Researcher: What surface does this minibinder cover? The target is a bacterial NAD(P)-dependent oxidoreductase of the SDR family, possibly just one domain of it.

The target sequence is: MRRRGRGHVLAVTSMGGLMTVPGMSAYCGSKYALEGILEAVGKEVAGFGIHVTAIEPGSFRTDWAGRSMVRAKRSISDYDQLFDPIRAARQAASGNQLGDPAKAAAAVLTVLDSPEPPAHLVLGSDALRLVTTGRAAVDEDIRTWEELSRSTDFPDGAQIR

The starting binder is: DDDDDELSRLFRTVFIFPPPDGDESNVIVIQIDAYRGEVRVGRLRANREELEQVIKEAIEYVQ

Backbone model:
């Protein structure tokens, strides 16, 4: 393990785990659940020097036309089998996305090298804009309704069971 | 069929990076398909260039 940490867990999620889009409620709900699990686990293991980072990409172009790693030097064949089920379905969307997945990978490697990695790595200017906008709307609701939110306490605060 | 992929979009790729051993990493890759109730586990020993490619592929698959 690097001196300041005993491991690093990276989970690839989606911007849809930090904001929602109409028509995508089941997708976003599942990604939000994963985000919640990762944040909680990250807090639980932080004292052991283990980092947990959720990677939240926006739309990225793919060139997943069967390219594989150099295999003669490394044993990565098990890895290729992990991605077979969804590869063909995703290629049809290629070409309209803003993101470059090679640059996304480089960004992830930068986080792996960091002594203070984030719990969340949002990737792509589309994801940044949409996540920021969605979270600002939640923050505005909390601010606007703060007095009502505080009003539900017991009057003296000392009689909580 | 692509619409049936809505739950397959729950597919999660998790990389576990134990302490490095020399110039290479022993990486555990876990792929979770909550819709089908399947977990696939792969292992690789990779240098930095190979790690970059593997991470790139994982980002592409989330799309």

Modeller: It covers a largely hydrophobic surface made of a strand, neighboring helices and loops. The binder's first strand pairs with the backbone of target H8, L10 and V12. Its second helix lies against target A105, V108 and L109 and reaches the loop around F60, while its first helix meets target Y27 and S30. All the structures and outcomes here come from computational prediction, and none has been measured experimentally.

Researcher: Binder I59, in the second helix, rests against target P57, F60 and A104. What does I59F do?

Modeller: The predicted effect is neutral, so the starting design remains the reference, our best so far. The ring reaches target V12, I55, P57, P101, A104, V108 and L123. However, the binder shifts, and its Q63 loses hydrogen bonds to the backbone of target G58 and F60, along with contact with S59. Broader hydrophobic packing may be offset by those losses.

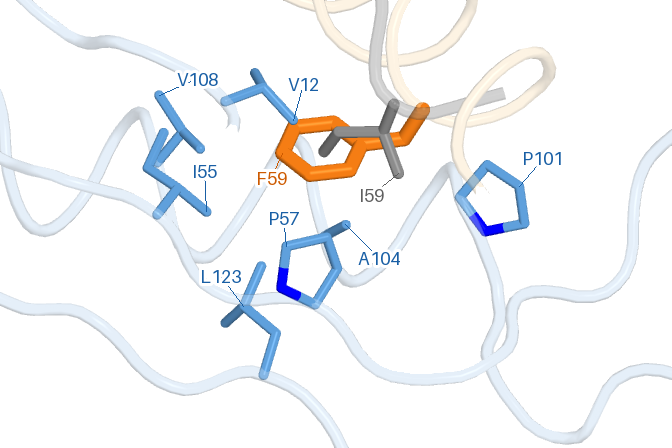
I59F, with the old side chain in gray, the new one in orange and target residues, including V12, P57, A104 and V108, in blue. Only one of the repeated predictions is pictured each time, with dashes for its possible hydrogen bonds; the discussion ignores those that don't recur across predictions.

Researcher: What about Q31R? Binder Q31, on the second strand, lies against target L82 and F83.

Modeller: It is expected neither to help nor to hurt, and Q31 stays. Arginine finds no lasting contact, and the pose moves. Binder R12 now hydrogen-bonds to target S30 itself in place of its backbone, while binder R9 leaves target Y27 and binder Q63 leaves target S59. A charge is an unlikely partner for leucine and phenylalanine, but the original contact apparently contributes little.

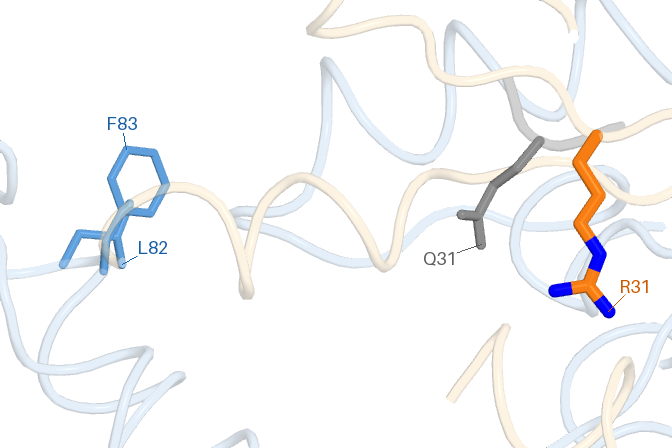
Q31R beside target L82 and F83.

Researcher: Binder F17 pairs with the backbone of target H8, and its ring touches target L10 and L112. How does F17T fare?

Modeller: It is about as good a predicted binder as the reference, and is not adopted. Threonine keeps the pairing and adds a hydrogen bond to the H8 backbone, but gives up both leucines. The binder moves, with its R9 and Q63 again leaving target Y27 and S59. Threonine suits strands, and its polar bond may compensate for the missing ring.

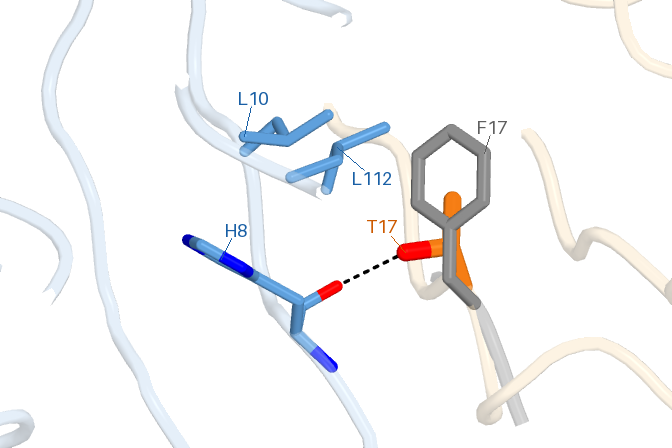
F17T with target H8, L10 and L112.

Researcher: Binder D5, in the first helix, only grazes target R90. What happens with D5N?

Modeller: Predicted binding is essentially unchanged, so D5 remains. Asparagine has no persistent partner, though in the shifted pose binder S25 hydrogen-bonds to target R4. Any attraction between the aspartate and R90 is probably too weak to matter.

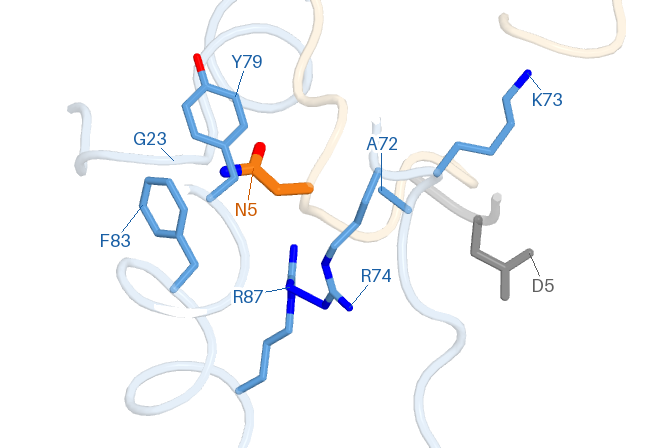
D5N, with the old binder overlaid on the new pose and target residues including Y79, F83 and R87.

Researcher: Binder P19, at the end of the first strand, just brushes target R6. What does P19F do?

Modeller: This design is expected to be a much stronger binder, and it becomes the reference. Yet F19 has no stable contact with the target. Instead the binder resettles: its L10 now meets target Y27, and its F11 meets target A26 and S30. Binder R9 leaves Y27, and binder R12 loses target L34 and its bond to the S30 backbone. These contacts alone don't explain so large a gain. Proline restricts the backbone, so removing it may let the strand and the preceding helix sit more comfortably.

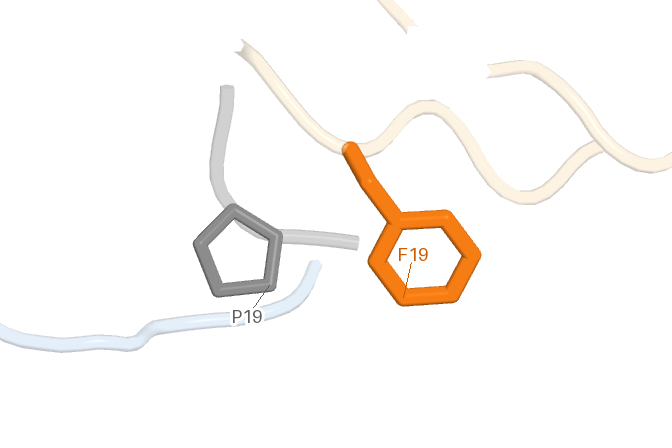
P19F, with the old binder overlaid on the new pose and no target residue near enough to show.

Researcher: With F19 in place, what about N47T? Binder N47 is in the loop before the second helix and has no regular target contact.

Modeller: The mutation is computed to be neutral and is left out. Threonine doesn't engage the target either, so this is probably an exchange of small polar residues away from the interface.

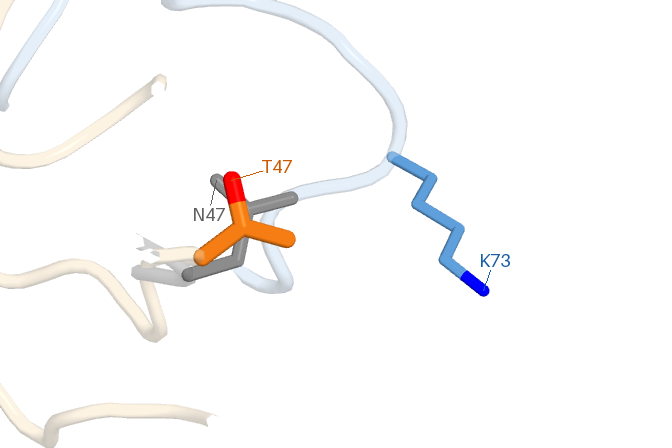
N47T near target K73.

Researcher: Binder L7, in the first helix, also has no lasting target contact. How does L7R compare?

Modeller: It comes out level with the reference in predicted binding, so L7 stays. Arginine finds no partner, and binder T13 loses a hydrogen bond to the backbone of target V12. Neither the new charge nor that loss seems to count for much.

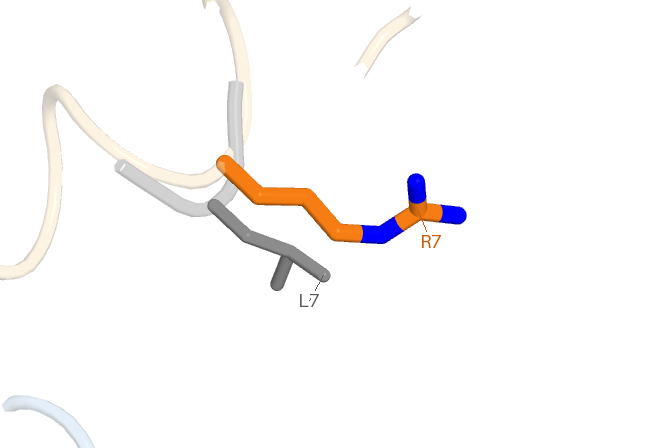
L7R, with no target residue close enough to draw.

Researcher: Binder L10, in the same helix, lies against target Y27. What is the effect of L10M?

Modeller: The predicted effect is negligible, and the reference holds. The pose shifts, but methionine still touches Y27. Both side chains are hydrophobic and similar in size, so either can plausibly cover the aromatic ring.

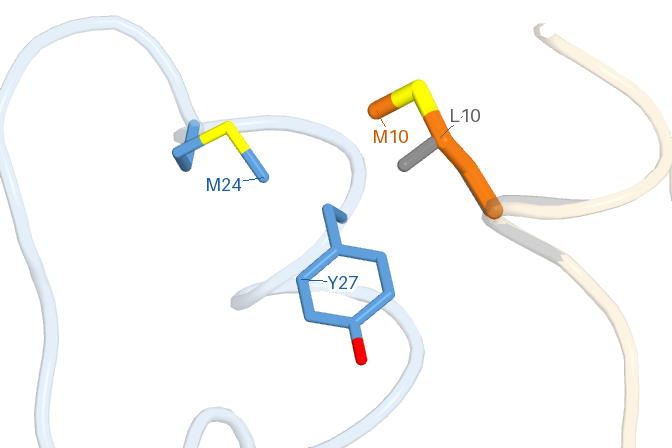
L10M with target M24 and Y27, the old binder superimposed on the new pose.

Researcher: Near the end of the second helix, binder V62 contacts target V12. Does V62I change anything?

Modeller: It is expected to bind about equally well, so we keep V62. Isoleucine maintains the contact, and as the binder moves, its V14 also comes against target V12. The site appears to have room for another carbon without rewarding it.

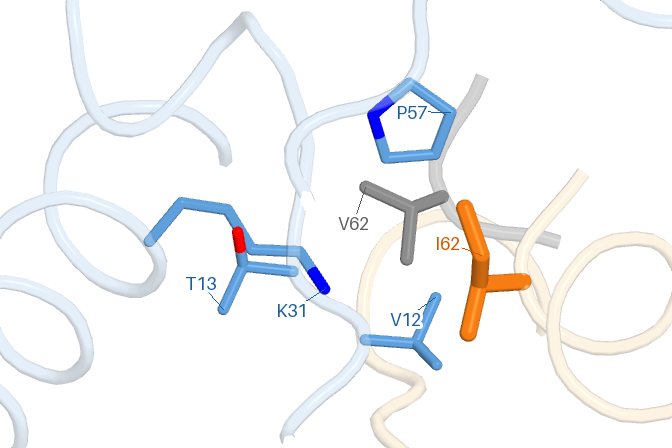
V62I among target V12, T13, K31 and P57.

Researcher: And the same substitution earlier in that helix, V54I? Binder V54 touches target Y79.

Modeller: This is computed to be neither favorable nor unfavorable, and is not carried forward. In the shifted pose, isoleucine has no consistent target contact, while binder R9 picks up target W64. The Y79 contact may be dispensable, or the new one may replace it.

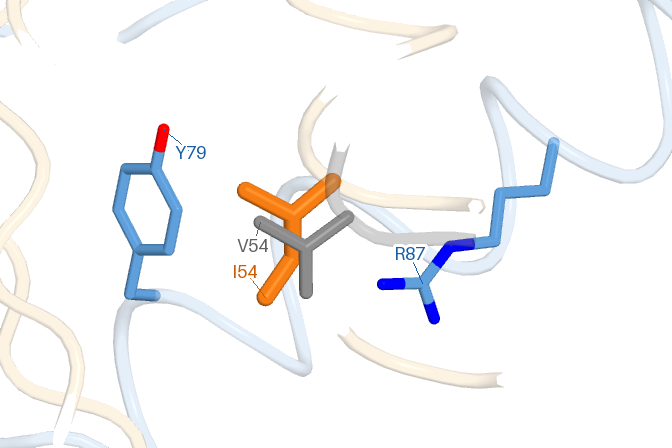
V54I near target Y79 and R87.

Researcher: Its neighbor, binder Q53, holds no steady contact with the target. What about Q53T?

Modeller: It is no better or poorer as a predicted binder, so Q53 remains. Threonine only skims target S68, V70 and Y79. Binder V14 gains contact with target V12, while binder T13 loses its bond to that residue's backbone. Such light contacts probably add little.

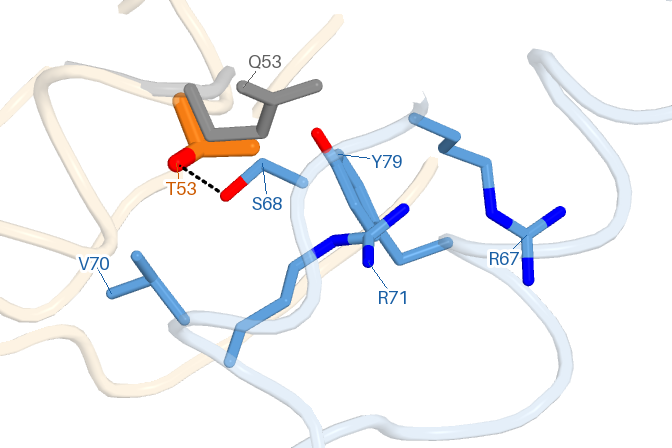
Q53T with nearby target residues including S68, V70 and Y79.

Researcher: Binder E60, also in the second helix, sits against target T62 and P101 and hydrogen-bonds to the backbone of target D63. How does E60Q do?

Modeller: Predicted binding hardly moves, and E60 is retained. Glutamine keeps only the P101 contact, and binder K56 loses target A102. Removing a negative charge near D63 could offset those losses, or they may simply be minor.

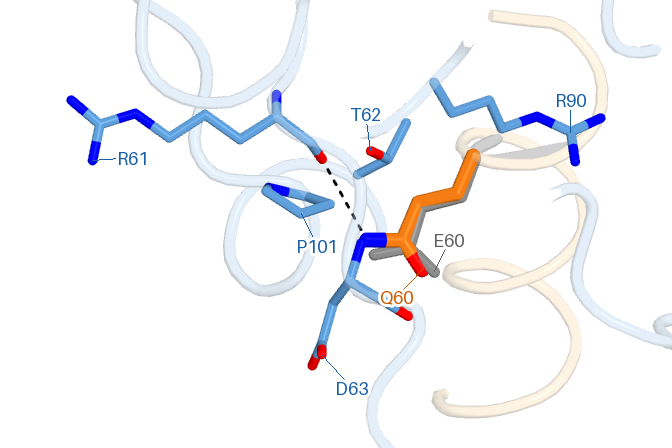
E60Q with target residues including T62, D63 and P101.

Researcher: Back on the first strand, binder F15 rests on target A11. What does F15W bring?

Modeller: The expected effect on binding is neutral, leaving the reference as it is. Tryptophan spreads across target V9, A11, L34 and L38, and binder R43 gains a salt bridge with target D78. A larger ring suits that hydrophobic patch chemically, and the contacts don't explain why it earns nothing.

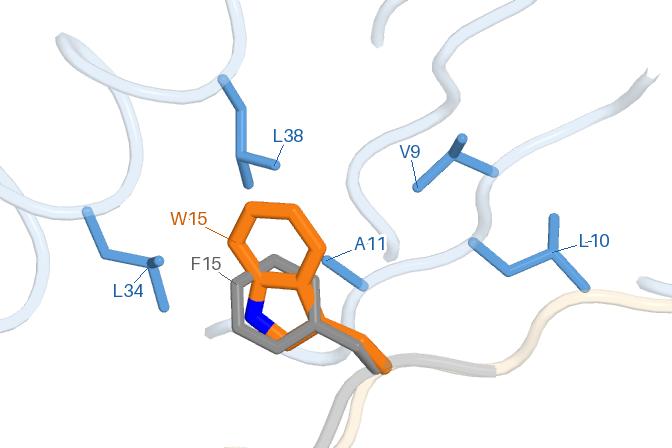
F15W with target V9, L10, A11, L34 and L38.

Researcher: Further along that strand, binder P18 touches target L112. What happens with P18V?

Modeller: The predicted effect is positive, and this design, carrying P19F/P18V, becomes the reference. V18 forms a backbone hydrogen bond with target H8 in place of the L112 contact. The pose adjusts, and binder I55 gains contact with target L10. Proline lacks the amide hydrogen that a backbone donates in strand pairing. Valine has one and favors strands, so it likely helps by extending the pairing with the target.

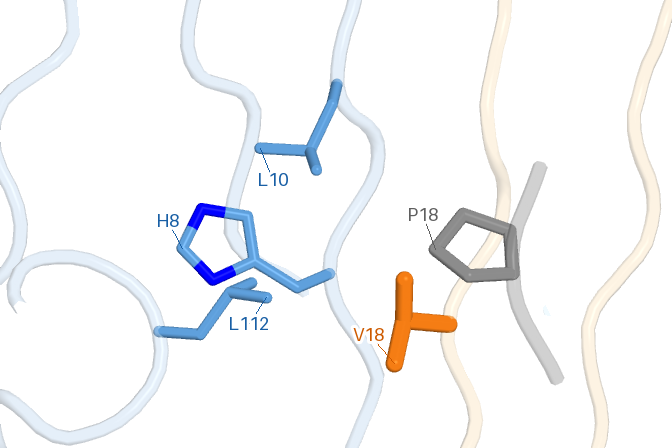
P18V with target H8, L10 and L112.

Researcher: On this reference, binder L7 still has no regular contact with the target. How does L7R behave here?

Modeller: Again it is expected neither to help nor to hurt, and L7 stays. Arginine remains unpartnered. The same outcome in both backgrounds suggests that the interface depends little on this side chain.

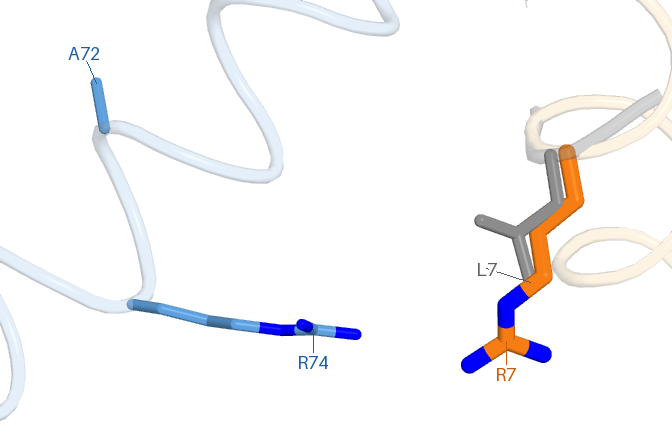
L7R near target A72 and R74.

Researcher: Binder D1, at the N-terminus, has no sustained target contact. What about D1N?

Modeller: It is an equivalent predicted binder, and the reference is unchanged. Asparagine makes no lasting contact either, so this charge is probably too remote to matter.

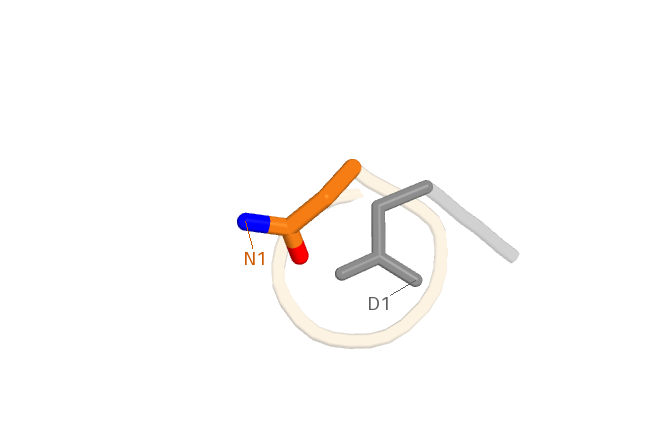
D1N, with no target residue within drawing range.

Researcher: Binder D5 now has no steady partner on the target. What does D5E do?

Modeller: It is computed to make no real difference, so D5 is kept. The longer acid still engages nothing consistently. Together with D5N, this suggests that neither charge nor reach matters much here.

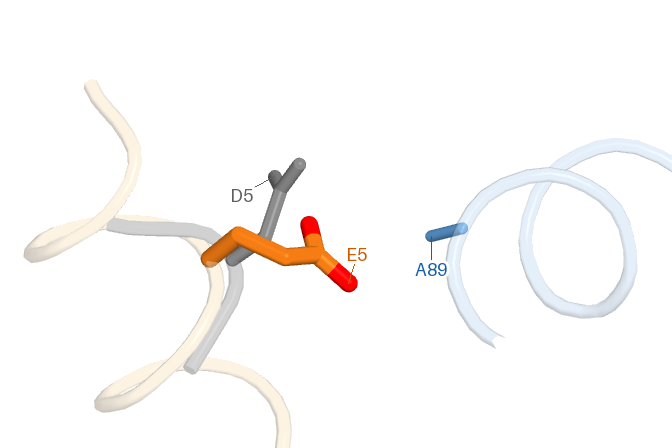
D5E near target A89, with the old binder overlaid on the new pose.

Researcher: Which design is best overall?

Modeller: The one carrying P18V/P19F. It is expected to be a much stronger binder than the start, and its interface is predicted with confidence.

Its sequence is: DDDDDELSRLFRTVFIFVFPDGDESNVIVIQIDAYRGEVRVGRLRANREELEQVIKEAIEYVQ

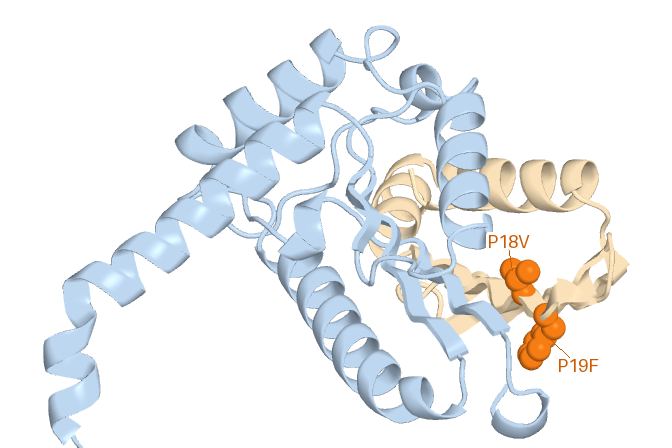
The final complex, with the target in pale blue, the binder in pale orange and the P18V/P19F side chains as orange spheres.

Researcher: So what does this target want from a binder?

Modeller: The predictions favor a strand free to pair with the target's own. Binder V14, I16 and V18 bond to the backbone of target V12, L10 and H8, roles played at the start by binder T13, F15 and F17, so the pairing has slid by one residue. Strand-friendly hydrophobic residues suit this stretch, with binder F15 on target A11 and F17 on target V9.

On either side, the predictions favor hydrophobic packing. Binder L10 and F11 cover target Y27, A26 and S30, while binder L51, I55, I59 and V62 cover target L109, V108, A104 and V12. Polar residues finish the edges: binder R48 forms a salt bridge with target D113, and binder Q63 bonds to the backbone of target G58 and F60. Many of these positions are never mutated here, so their preferences are inferred from the model.

The main thing to avoid is proline in or just beyond the pairing strand, since replacing it at binder positions 18 and 19 gives the only predicted gains. Extra bulk at binder positions 15, 59 and 62 is tolerated without predicted benefit, as are charge changes away from the interface.